Replacements in an antibody Fv directed at a molybdopterin synthase subunit

The target was the molybdopterin synthase sulfur carrier subunit from Corynebacterium.

Target sequence: MTEPSTTTGHTAPTATRTATLTFFASAAEAAGQPRTDVVVHDGDTYRDVLRRSAEGNDRLARIVDGSAVFAAGELVRDLDRPATVDQIDVLPPFAGG

Starting Fv, numbered sequentially along each chain: VH: QVQLVQSGAEVKKPGSSVKVSCKASGYTSRYYLINWVRQAPGQGLEYLGIIAVRYGYTNYNEKFKGRVTITADKSTSTAYMELSSLRSEDTAVYYCARTYLFYEEIKKLGRVWGQGTMVTVSS VL: DVVMTQSPLSLPVTLGQPASISCRSSQSLVDLFGKNQLYWFQQRPGQSPRRLIYQASNRDSGVPDRFSGSGSGTDFTLKISRVEAEDVGVYYCMQGVRANKTFGQGTKLEIK

A model of the two together, with the target as the first chain:
């Protein structure tokens, strides 16, 4: 009796999409580019998406931790809310002159 | 050609408020910052705060806590600085200055200053 | 706040001679990328300030090459190799490492 492979209904498909992160100033420099696309899994928070964007990049991770985050132009006050907006802007602290 | 044009000189009484405007002309990007700096007569420069105009996102010098409010109107490309509870030591020329959020613009466009607005606070 | 201290505060100079202005900060101005976030401004009489030097040593476009900036960490210098009449004014250093920018007291450059 051959069990169906691993495609049983117990592994509900995770709804995924792509969010575009725009990095400004020192964040763009640390990222090496002004924009990046990040896969967003169902149930991800803004914090999850931001951490994923900086995976393997300690400098970017530190800058992102100190940055203001905007979703479709509105400040995200609680990063642990579900990430429902595909356009995310990362505004590092106002450095420079 | 980019210019920052500020509102005209003001004479105010102690305890009142003043609101100085700073209009960007020749502007081609929404991703700019407006800094506010003041200079009392014969004195040096003092930083007040900054706004990222697109986001309305601000940072203030804590010295002016509760007295300074910086806002912007994106539709008119105008930033505002309001200083309340005025005292005689607030007599100064108030400047706006533009910087940018995009890395490439930071390098290329430099810093542009307004012409200054004299605010005189006298009893 | 980062305290910026300039010296001298008054600098009379003979035309054609060099001038040097010191700026010291209470904290390091080196950012996460190793850049010194120190800026020099010139204010001519009756005019708005103008940036001369960004990130300690880089001249802005249109700034004469007789102006140069140097230093790192907490100690910085602005030099004018040969002072001209148009250089009269007040010079300010500013730190840009924090959001709340702070300026030195200013150095008034005058022709003797």
């Amino acid at each position: 009796m051959t069990e169906p492979s691993t495609t049983t209904g117990h592994t509900a498909p995770t709804a995924t999409r792509t969010a575009t992160l725009t990095f400004f100033a020192s964040a763009a420099e640390a990222a090496g580019q002004p924009r990046t696309d990040v896969v967003v899994h169902d149930g991800d928070t803004y914090r999850d998406v931001l951490r994923r964007s900086a995976e393997g990049n300690d400098r970017l991770a530190r800058i992102v931790d100190g940055s203001a985050v905007f979703a479709a132009g509105e400040l995200v006050r609680d990063l642990d809310r579900p990430a429902t907006v595909d356009q995310i802007d990362v505004l590092p602290p106002f450095a420079g002159g | 050609q980019v210019q920052l044009v500020q509102s005209g000189a003001e004479v105010k009484k102690p305890g009142s408020s003043v609101k100085v405007s700073c209009k960007a002309s020749g502007y081609t990007s929404r991703y700019y910052l407006i800094n506010w700096v003041r200079q009392a007569p014969g004195q040096g420069l003092e930083y007040l705060g900054i706004i990222a105009v697109r986001y309305g996102y601000t940072n203030y010098n804590e010295k002016f806590k509760g007295r300074v409010t910086i806002t912007a109107d994106k539709s008119t490309s105008t930033a505002y600085m309001e200083l309340s509870s005025l005292r005689s030591e607030d007599t100064a020329v108030y400047y706006c200055a533009r910087t940018y959020l995009f890395y490439e613009e930071i390098k290329k466009l430099g810093r542009v200053w307004g012409q200054g607005t004299m605010v005189t606070v006298s009893s | 706040d980062v305290v910026m201290t300039q010296s001298p505060l008054s600098l009379p100079v003979t035309l054609g001679q060099p001038a040097s202005i010191s700026c010291r900060s209470s904290q390091s101005l080196v950012d996460l990328f190793g850049k010194n976030q120190l800026y020099w401004f010139q204010q001519r009489p009756g005019q708005s300030p103008r940036r001369l030097i960004y990130q300690a040593s880089n001249r802005d476009s249109g700034v004469p090459d007789r102006f140069s900036g140097s230093g790192s960490g907490t100690d910085f210098t602005l030099k004018i190799s040969r002072v001209e009449a148009e250089d009269v004014g007040v010079y300010y250093c500013m730190q840009g490492v924090r959001a709340n920018k702070t300026f030195g007291q200013g150095t008034k450059l005058e022709i003797k």

All structures and outcomes described here were computed, and none was measured.

1. The mutant combining VL Phe33 to Lys and VL Tyr39 to Ser looked, in prediction, like a worse binder than the starting design, which remained the reference. VL Phe33 had lain against target Ser26, Glu29, Ala30, Arg59 and Ile63, whereas lysine reached only the charged members of this helical patch. VL Ser39 kept a hydrogen bond to the backbone of target Gly97 but lost the tyrosine's packing against target Gly96 and Gly97. Either loss of packing could have been responsible.

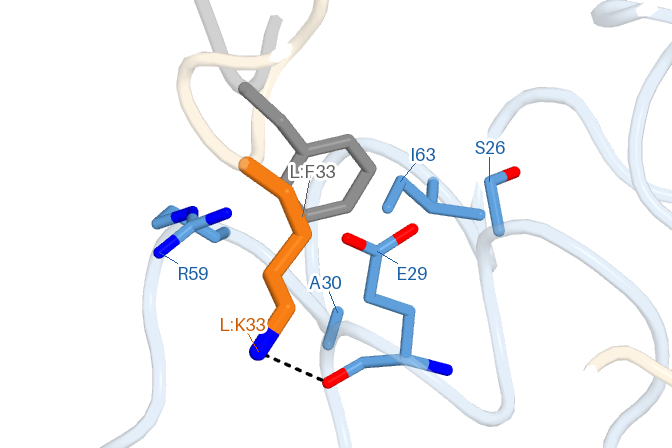
VL Phe33 to Lys, with the old side chain in gray, the new one in orange, and target Ser26, Glu29, Ala30, Arg59 and Ile63 in blue. Dashes in these pictures mark polar contacts in a single prediction; the description keeps to bonds found in a majority of the models.

2. Modeling suggested that, with VH Leu33 to Met and VH Arg111 to Tyr, the binder retained its affinity, and the reference was unchanged. Methionine, another flexible nonpolar residue, took over the leucine's contact with target Phe94. VH Tyr111 still rested against target Gly97 but lacked the arginine's hydrogen bond to its backbone, suggesting that this bond was dispensable in this combination.

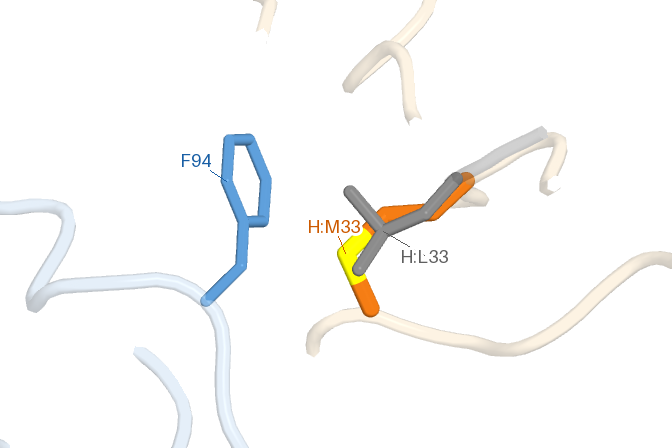
VH Leu33 to Met, beside target Phe94.

3. The next replacement, VH Tyr55 to Arg, was predicted to worsen binding greatly and was discarded. The tyrosine had contacted target Phe70, Gly73, Asp89 and Leu91 and formed a hydrogen bond with the aspartate. The mutant could not be placed reliably on the target. Although arginine can pair with aspartate, its flexible, charged side chain was probably a poor substitute for a ring on this largely nonpolar strand surface.

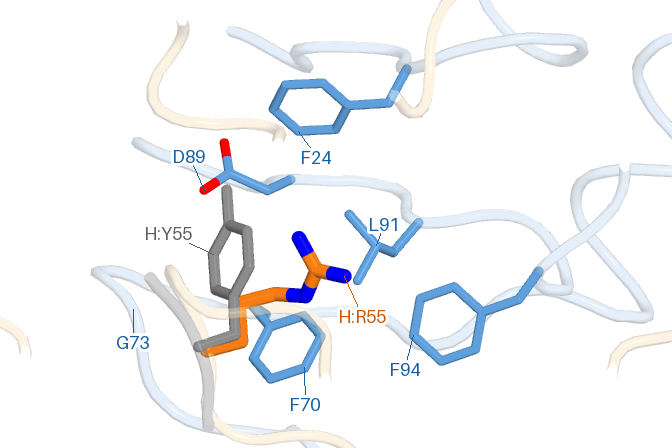
VH Tyr55 to Arg, superimposed on the reference pose, with target Phe24, Phe70, Gly73, Asp89, Leu91 and Phe94.

4. Next to the reference, the mutant carrying VH Arg54 to Tyr and VL Ala99 to Ser was predicted to bind better, and both replacements were carried forward. Neither residue at VH position 54 made a persistent target contact. VL Ala99 had packed against target Phe94, while serine only grazed target Pro93 and Phe94. These contacts did not explain the gain, which could not be assigned to either replacement.

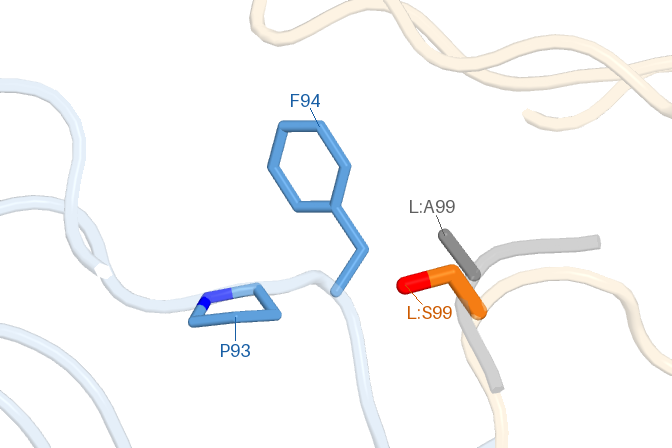
VL Ala99 to Ser, near target Pro93 and Phe94.

5. The mutant with VH Tyr55 to Trp and VL Lys101 to Trp was expected to bind far less avidly than the new reference. VH Trp55 preserved the tyrosine's contacts, including the hydrogen bond to target Asp89. VL Trp101 gave up the lysine's bond to the backbone of target Phe94 and engaged target Gly96 and Gly97 instead. Target Phe94 also lost contact with VH Asn59 and gained a backbone bond to VL Ser99. The added bulk may have disturbed the seating of the target's terminal loop, and neither tryptophan was kept.

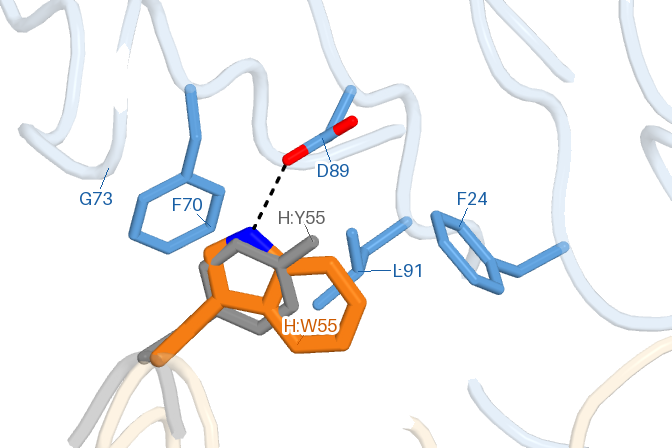
VH Tyr55 to Trp, with target Phe24, Phe70, Gly73, Asp89 and Leu91.

6. VH Tyr57 to Thr, when compared with the reference, produced looser predicted binding and was not adopted. Tyrosine had spanned target Ala68, Phe70 and Phe94, but threonine touched only Phe70. The short side chain was probably unable to bridge the strand surface and the terminal loop.

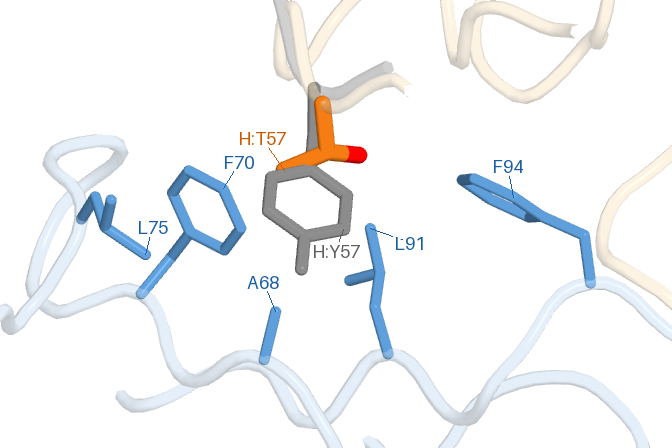
VH Tyr57 to Thr, with target Ala68, Phe70, Leu75, Leu91 and Phe94.

7. The mutant pairing VH Thr58 to Leu with VL Tyr39 to Asn looked like a far worse binder than the reference in the models and was set aside. No dependable binding geometry emerged. VH Thr58 had only brushed target Phe94, whereas VL Tyr39 had packed against target Gly96 and Gly97 and bonded to the latter's backbone. Loss of the tyrosine's reach was a plausible cause, although the replacements were not separated.

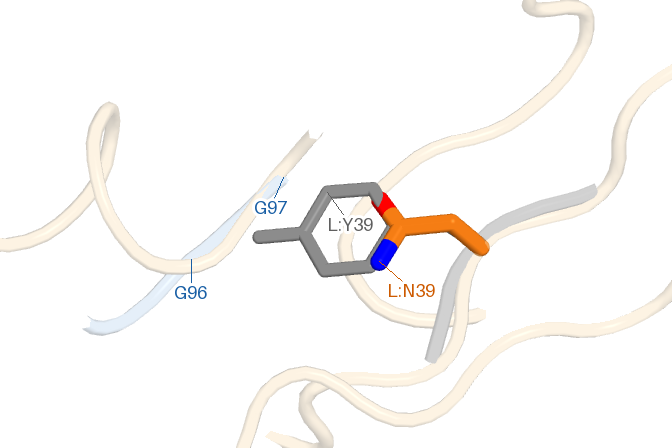
VL Tyr39 to Asn, superimposed on the reference pose, with target Gly96 and Gly97.

8. Modeling suggested that, with VH Tyr31 to Ile and VL Ser99 to Tyr, the binder lost much of its affinity, so the reference stood. Isoleucine maintained the contact with target Phe24, and VL Tyr99, like serine, made only glancing contact with target Phe94, while no longer brushing Pro93. Such small changes did not account for so large a decline.

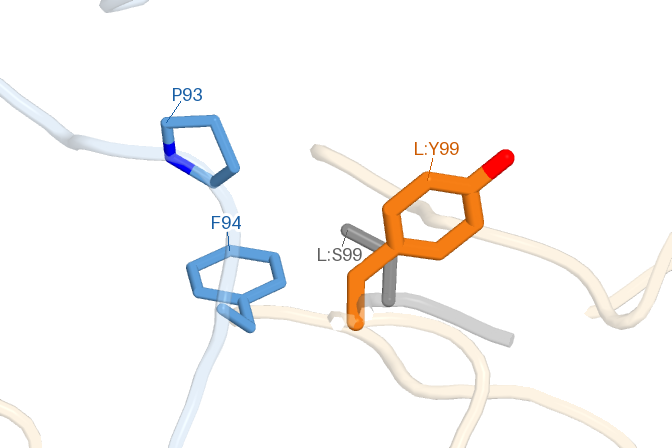
VL Ser99 to Tyr, near target Pro93 and Phe94.

9. Another pair, VH Tyr55 to Asn and VH Thr99 to His, was predicted to worsen binding severely and was dropped. The mutant's position on the target was uncertain. Asparagine can form hydrogen bonds but lacks the ring that had covered target Phe24, Phe70 and Leu91. VH Thr99 had scarcely reached target Gly97, though a larger histidine there could also have contributed.

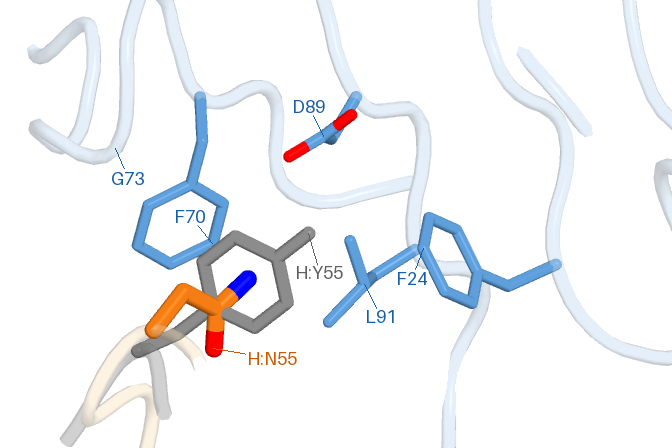
VH Tyr55 to Asn, with target Phe24, Phe70, Gly73, Asp89 and Leu91.

10. Next to the reference, the mutant with VL Phe33 to Tyr and VL Lys101 to Tyr was computed to bind far worse and was not retained. It yielded no reliable complex. One replacement added a hydroxyl to the ring lying against nonpolar target Ala30 and Ile63, and the other removed the lysine that bonded to the backbone of target Phe94. A buried polar group, a lost bond or crowding might each have played a part.

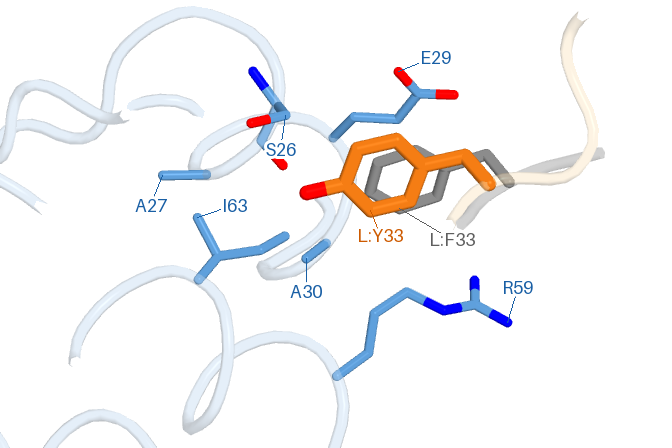
VL Phe33 to Tyr, superimposed on the reference pose, with target Ser26, Ala27, Glu29, Ala30, Arg59 and Ile63.

11. The VL Phe33 to Leu mutant was expected to bind more avidly than the reference and took its place. Leucine kept the contacts with target Ser26, Glu29, Ala30 and Ile63 and gave up that with Arg59. An aromatic ring thus appeared unnecessary, and a smaller aliphatic side chain may have fitted more comfortably against these helices.

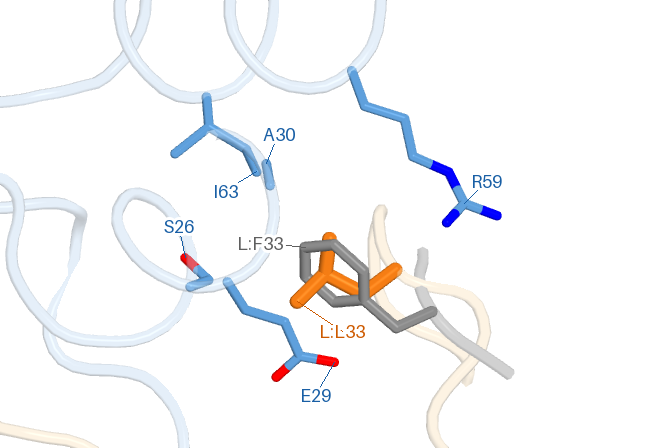
VL Phe33 to Leu, with target Ser26, Glu29, Ala30, Arg59 and Ile63.

12. Together, VH Tyr55 to Arg and VL Ser99 to Leu produced much looser predicted binding than the reference, and neither was kept. The mutant had no well-defined placement. In the reference, VL Ser99 now formed a hydrogen bond to the backbone of target Phe94, which a leucine side chain could not supply. Because the arginine had been very damaging alone in mutant 3, the cost of leucine remained unknown.

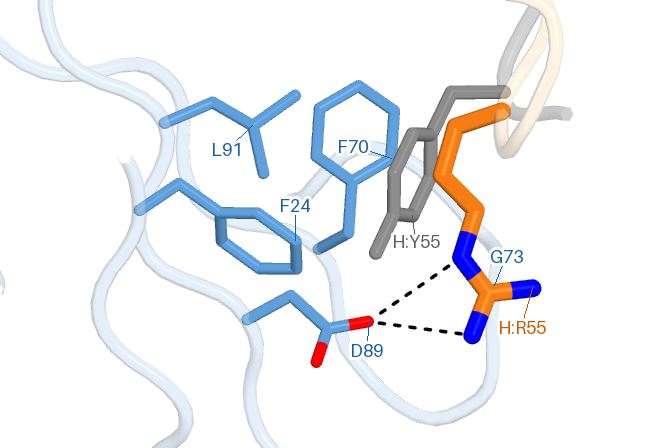
VH Tyr55 to Arg, with target Phe24, Phe70, Gly73, Asp89 and Leu91.

13. The mutant combining VH Leu33 to Ala and VH Tyr100 to Ser looked like a better binder in prediction and became the reference. Alanine only skimmed target Phe94, against which leucine had packed, and neither residue at VH position 100 consistently met the target. VH Tyr55 also lost contact with target Leu91. The contacts offered no explanation for the gain, although smaller side chains might have eased crowding among the binding loops.

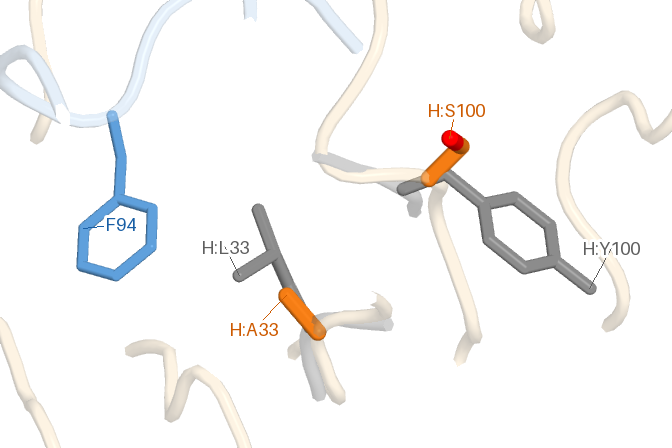
VH Leu33 to Ala and VH Tyr100 to Ser, with target Phe94.

14. Modeling suggested that, upon the replacement VH Leu101 to Ser, the binder lost affinity, so leucine stayed. It had packed against target Phe24 and Leu91 while its backbone bonded to that of target Ala25. Serine merely grazed Ala25, and VH Tyr55 exchanged target Gly73 for Leu91. Nonpolar packing at VH position 101 probably helped to hold this loop against the target.

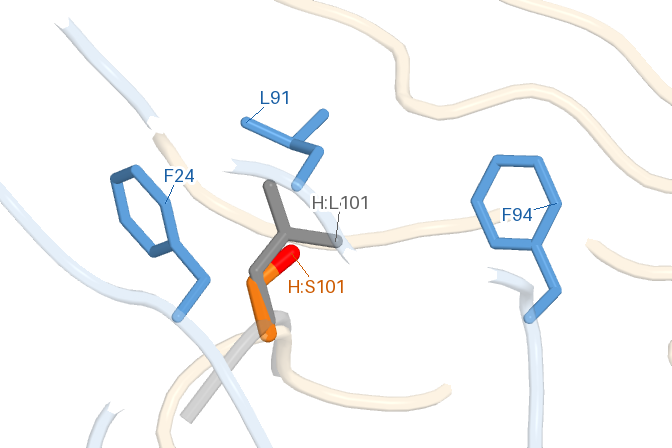
VH Leu101 to Ser, with target Phe24, Leu91 and Phe94.

15. The single replacement VH Tyr103 to His tended to leave predicted binding alone and was not carried forward. Both residues lay against target Ala25 and Glu29, suggesting that a smaller, more polar ring sufficed at this partly charged site.

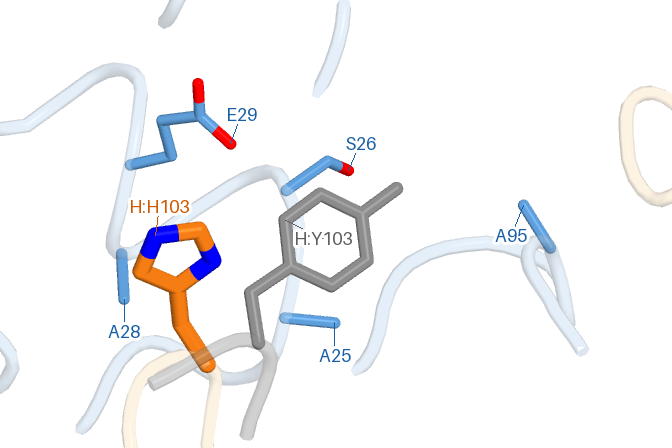
VH Tyr103 to His, with target Ala25, Ser26, Ala28, Glu29 and Ala95.

16. Next to the reference, the mutant with VL Met94 to Thr and VL Gly96 to His was predicted to bind about equally well and did not displace it. Threonine lost the methionine's contact with target Gly97. Histidine kept the main-chain bond to target Gly96, added a side-chain bond to the same backbone, and packed against target Gly96 and Gly97. However, VL Ser99 and VL Lys101 lost hydrogen bonds to the backbone of target Phe94, so gains and losses may have canceled.

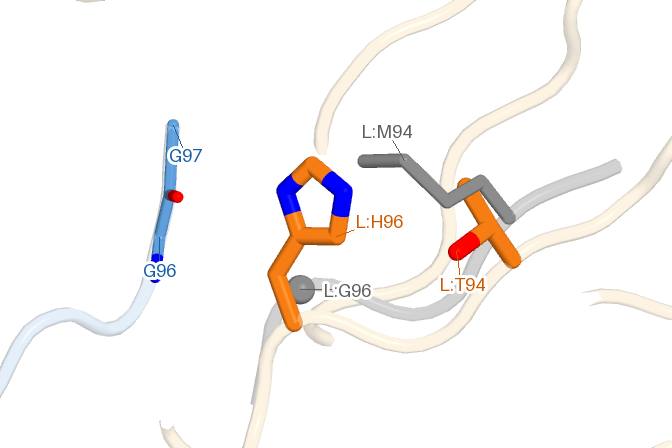
VL Gly96 to His and VL Met94 to Thr, with target Gly96 and Gly97.

17. The mutant with VH Tyr57 to Gln and VH Phe102 to Asp was expected to bind about as well as the reference, which was retained. Glutamine lost target Ala68 and Phe70 but, unlike threonine in mutant 6, reached Leu91 and Phe94. Aspartate kept little of the phenylalanine's contact with target Phe24. VH Tyr55 traded target Gly73 for Leu91, while VH Tyr103 gained contact with target Ala28 and a bond to the backbone of target Gly32, possibly offsetting the losses.

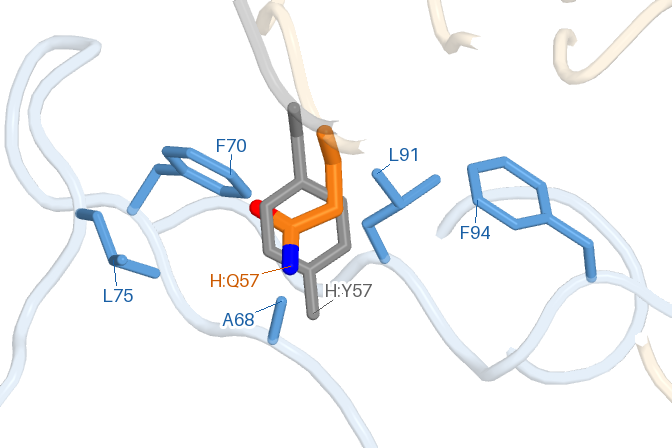
VH Tyr57 to Gln, with target Ala68, Phe70, Leu75, Leu91 and Phe94.

18. VH Leu101 to Pro with VL Ser99 to Val, when compared with the reference, produced far looser predicted binding, and neither was adopted. Proline preserved the contact with target Phe24 and the backbone bond to target Ala25 but lost target Leu91. Valine only brushed target Pro93 and Phe94, whereas serine had packed against Phe94 and bonded to its backbone through both main chain and hydroxyl. Either loss could have contributed.

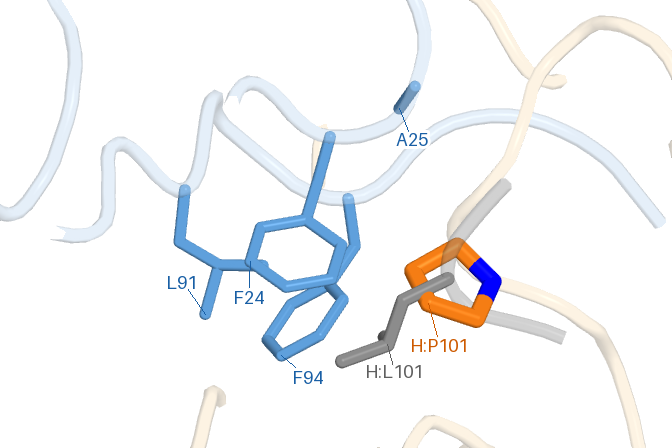
VH Leu101 to Pro, with target Phe24, Ala25, Leu91 and Phe94.

The best design overall was mutant 13, which was predicted to bind far better than the start. It carried VH Leu33 to Ala, VH Arg54 to Tyr, VH Tyr100 to Ser, VL Phe33 to Leu and VL Ala99 to Ser.

Final Fv: VH: QVQLVQSGAEVKKPGSSVKVSCKASGYTSRYYAINWVRQAPGQGLEYLGIIAVYYGYTNYNEKFKGRVTITADKSTSTAYMELSSLRSEDTAVYYCARTSLFYEEIKKLGRVWGQGTMVTVSS VL: DVVMTQSPLSLPVTLGQPASISCRSSQSLVDLLGKNQLYWFQQRPGQSPRRLIYQASNRDSGVPDRFSGSGSGTDFTLKISRVEAEDVGVYYCMQGVRSNKTFGQGTKLEIK

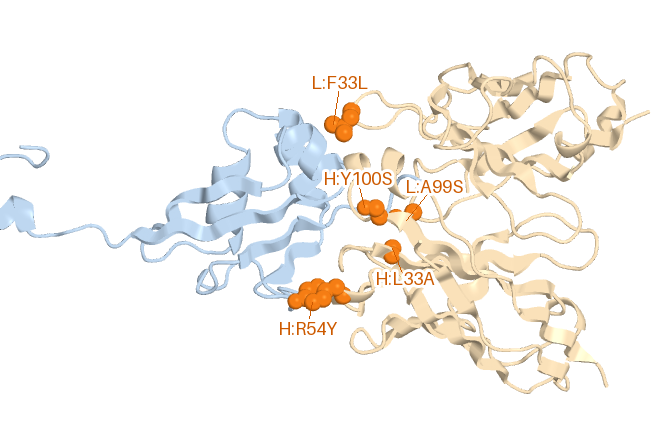
The final complex, with the target in pale blue, the binder in pale orange and side chains differing from the start as orange spheres.

The predictions favored nonpolar coverage of the target's strand surface at Phe24, Phe70 and Leu91. This came from VH Tyr55, which also bonded to target Asp89, from VH Leu101, and from a side chain at VH position 57 long enough to reach target Phe94. Against the helices around target Ala30 and Ile63, they preferred leucine to phenylalanine at VL position 33, the only gain traced to a single replacement. In the target's terminal loop, they favored packing around Phe94 and hydrogen bonds to the backbone, supplied by the small, polar VL Ser99 together with VL Lys101 and VL Tyr39. Smaller residues at VH positions 33 and 100 were favored as a pair, while VH positions 102, 103 and 111 and VL positions 94 and 96 tolerated the changes tried.

The predictions disfavored arginine at VH position 55 and short polar residues at VH positions 57 and 101. On the less certain evidence of paired replacements, they also argued against other substitutes for VH Tyr55, lysine or tyrosine at VL position 33, shortening VL Tyr39, bulkier residues at VL position 99 and aromatic rings in place of VL Lys101.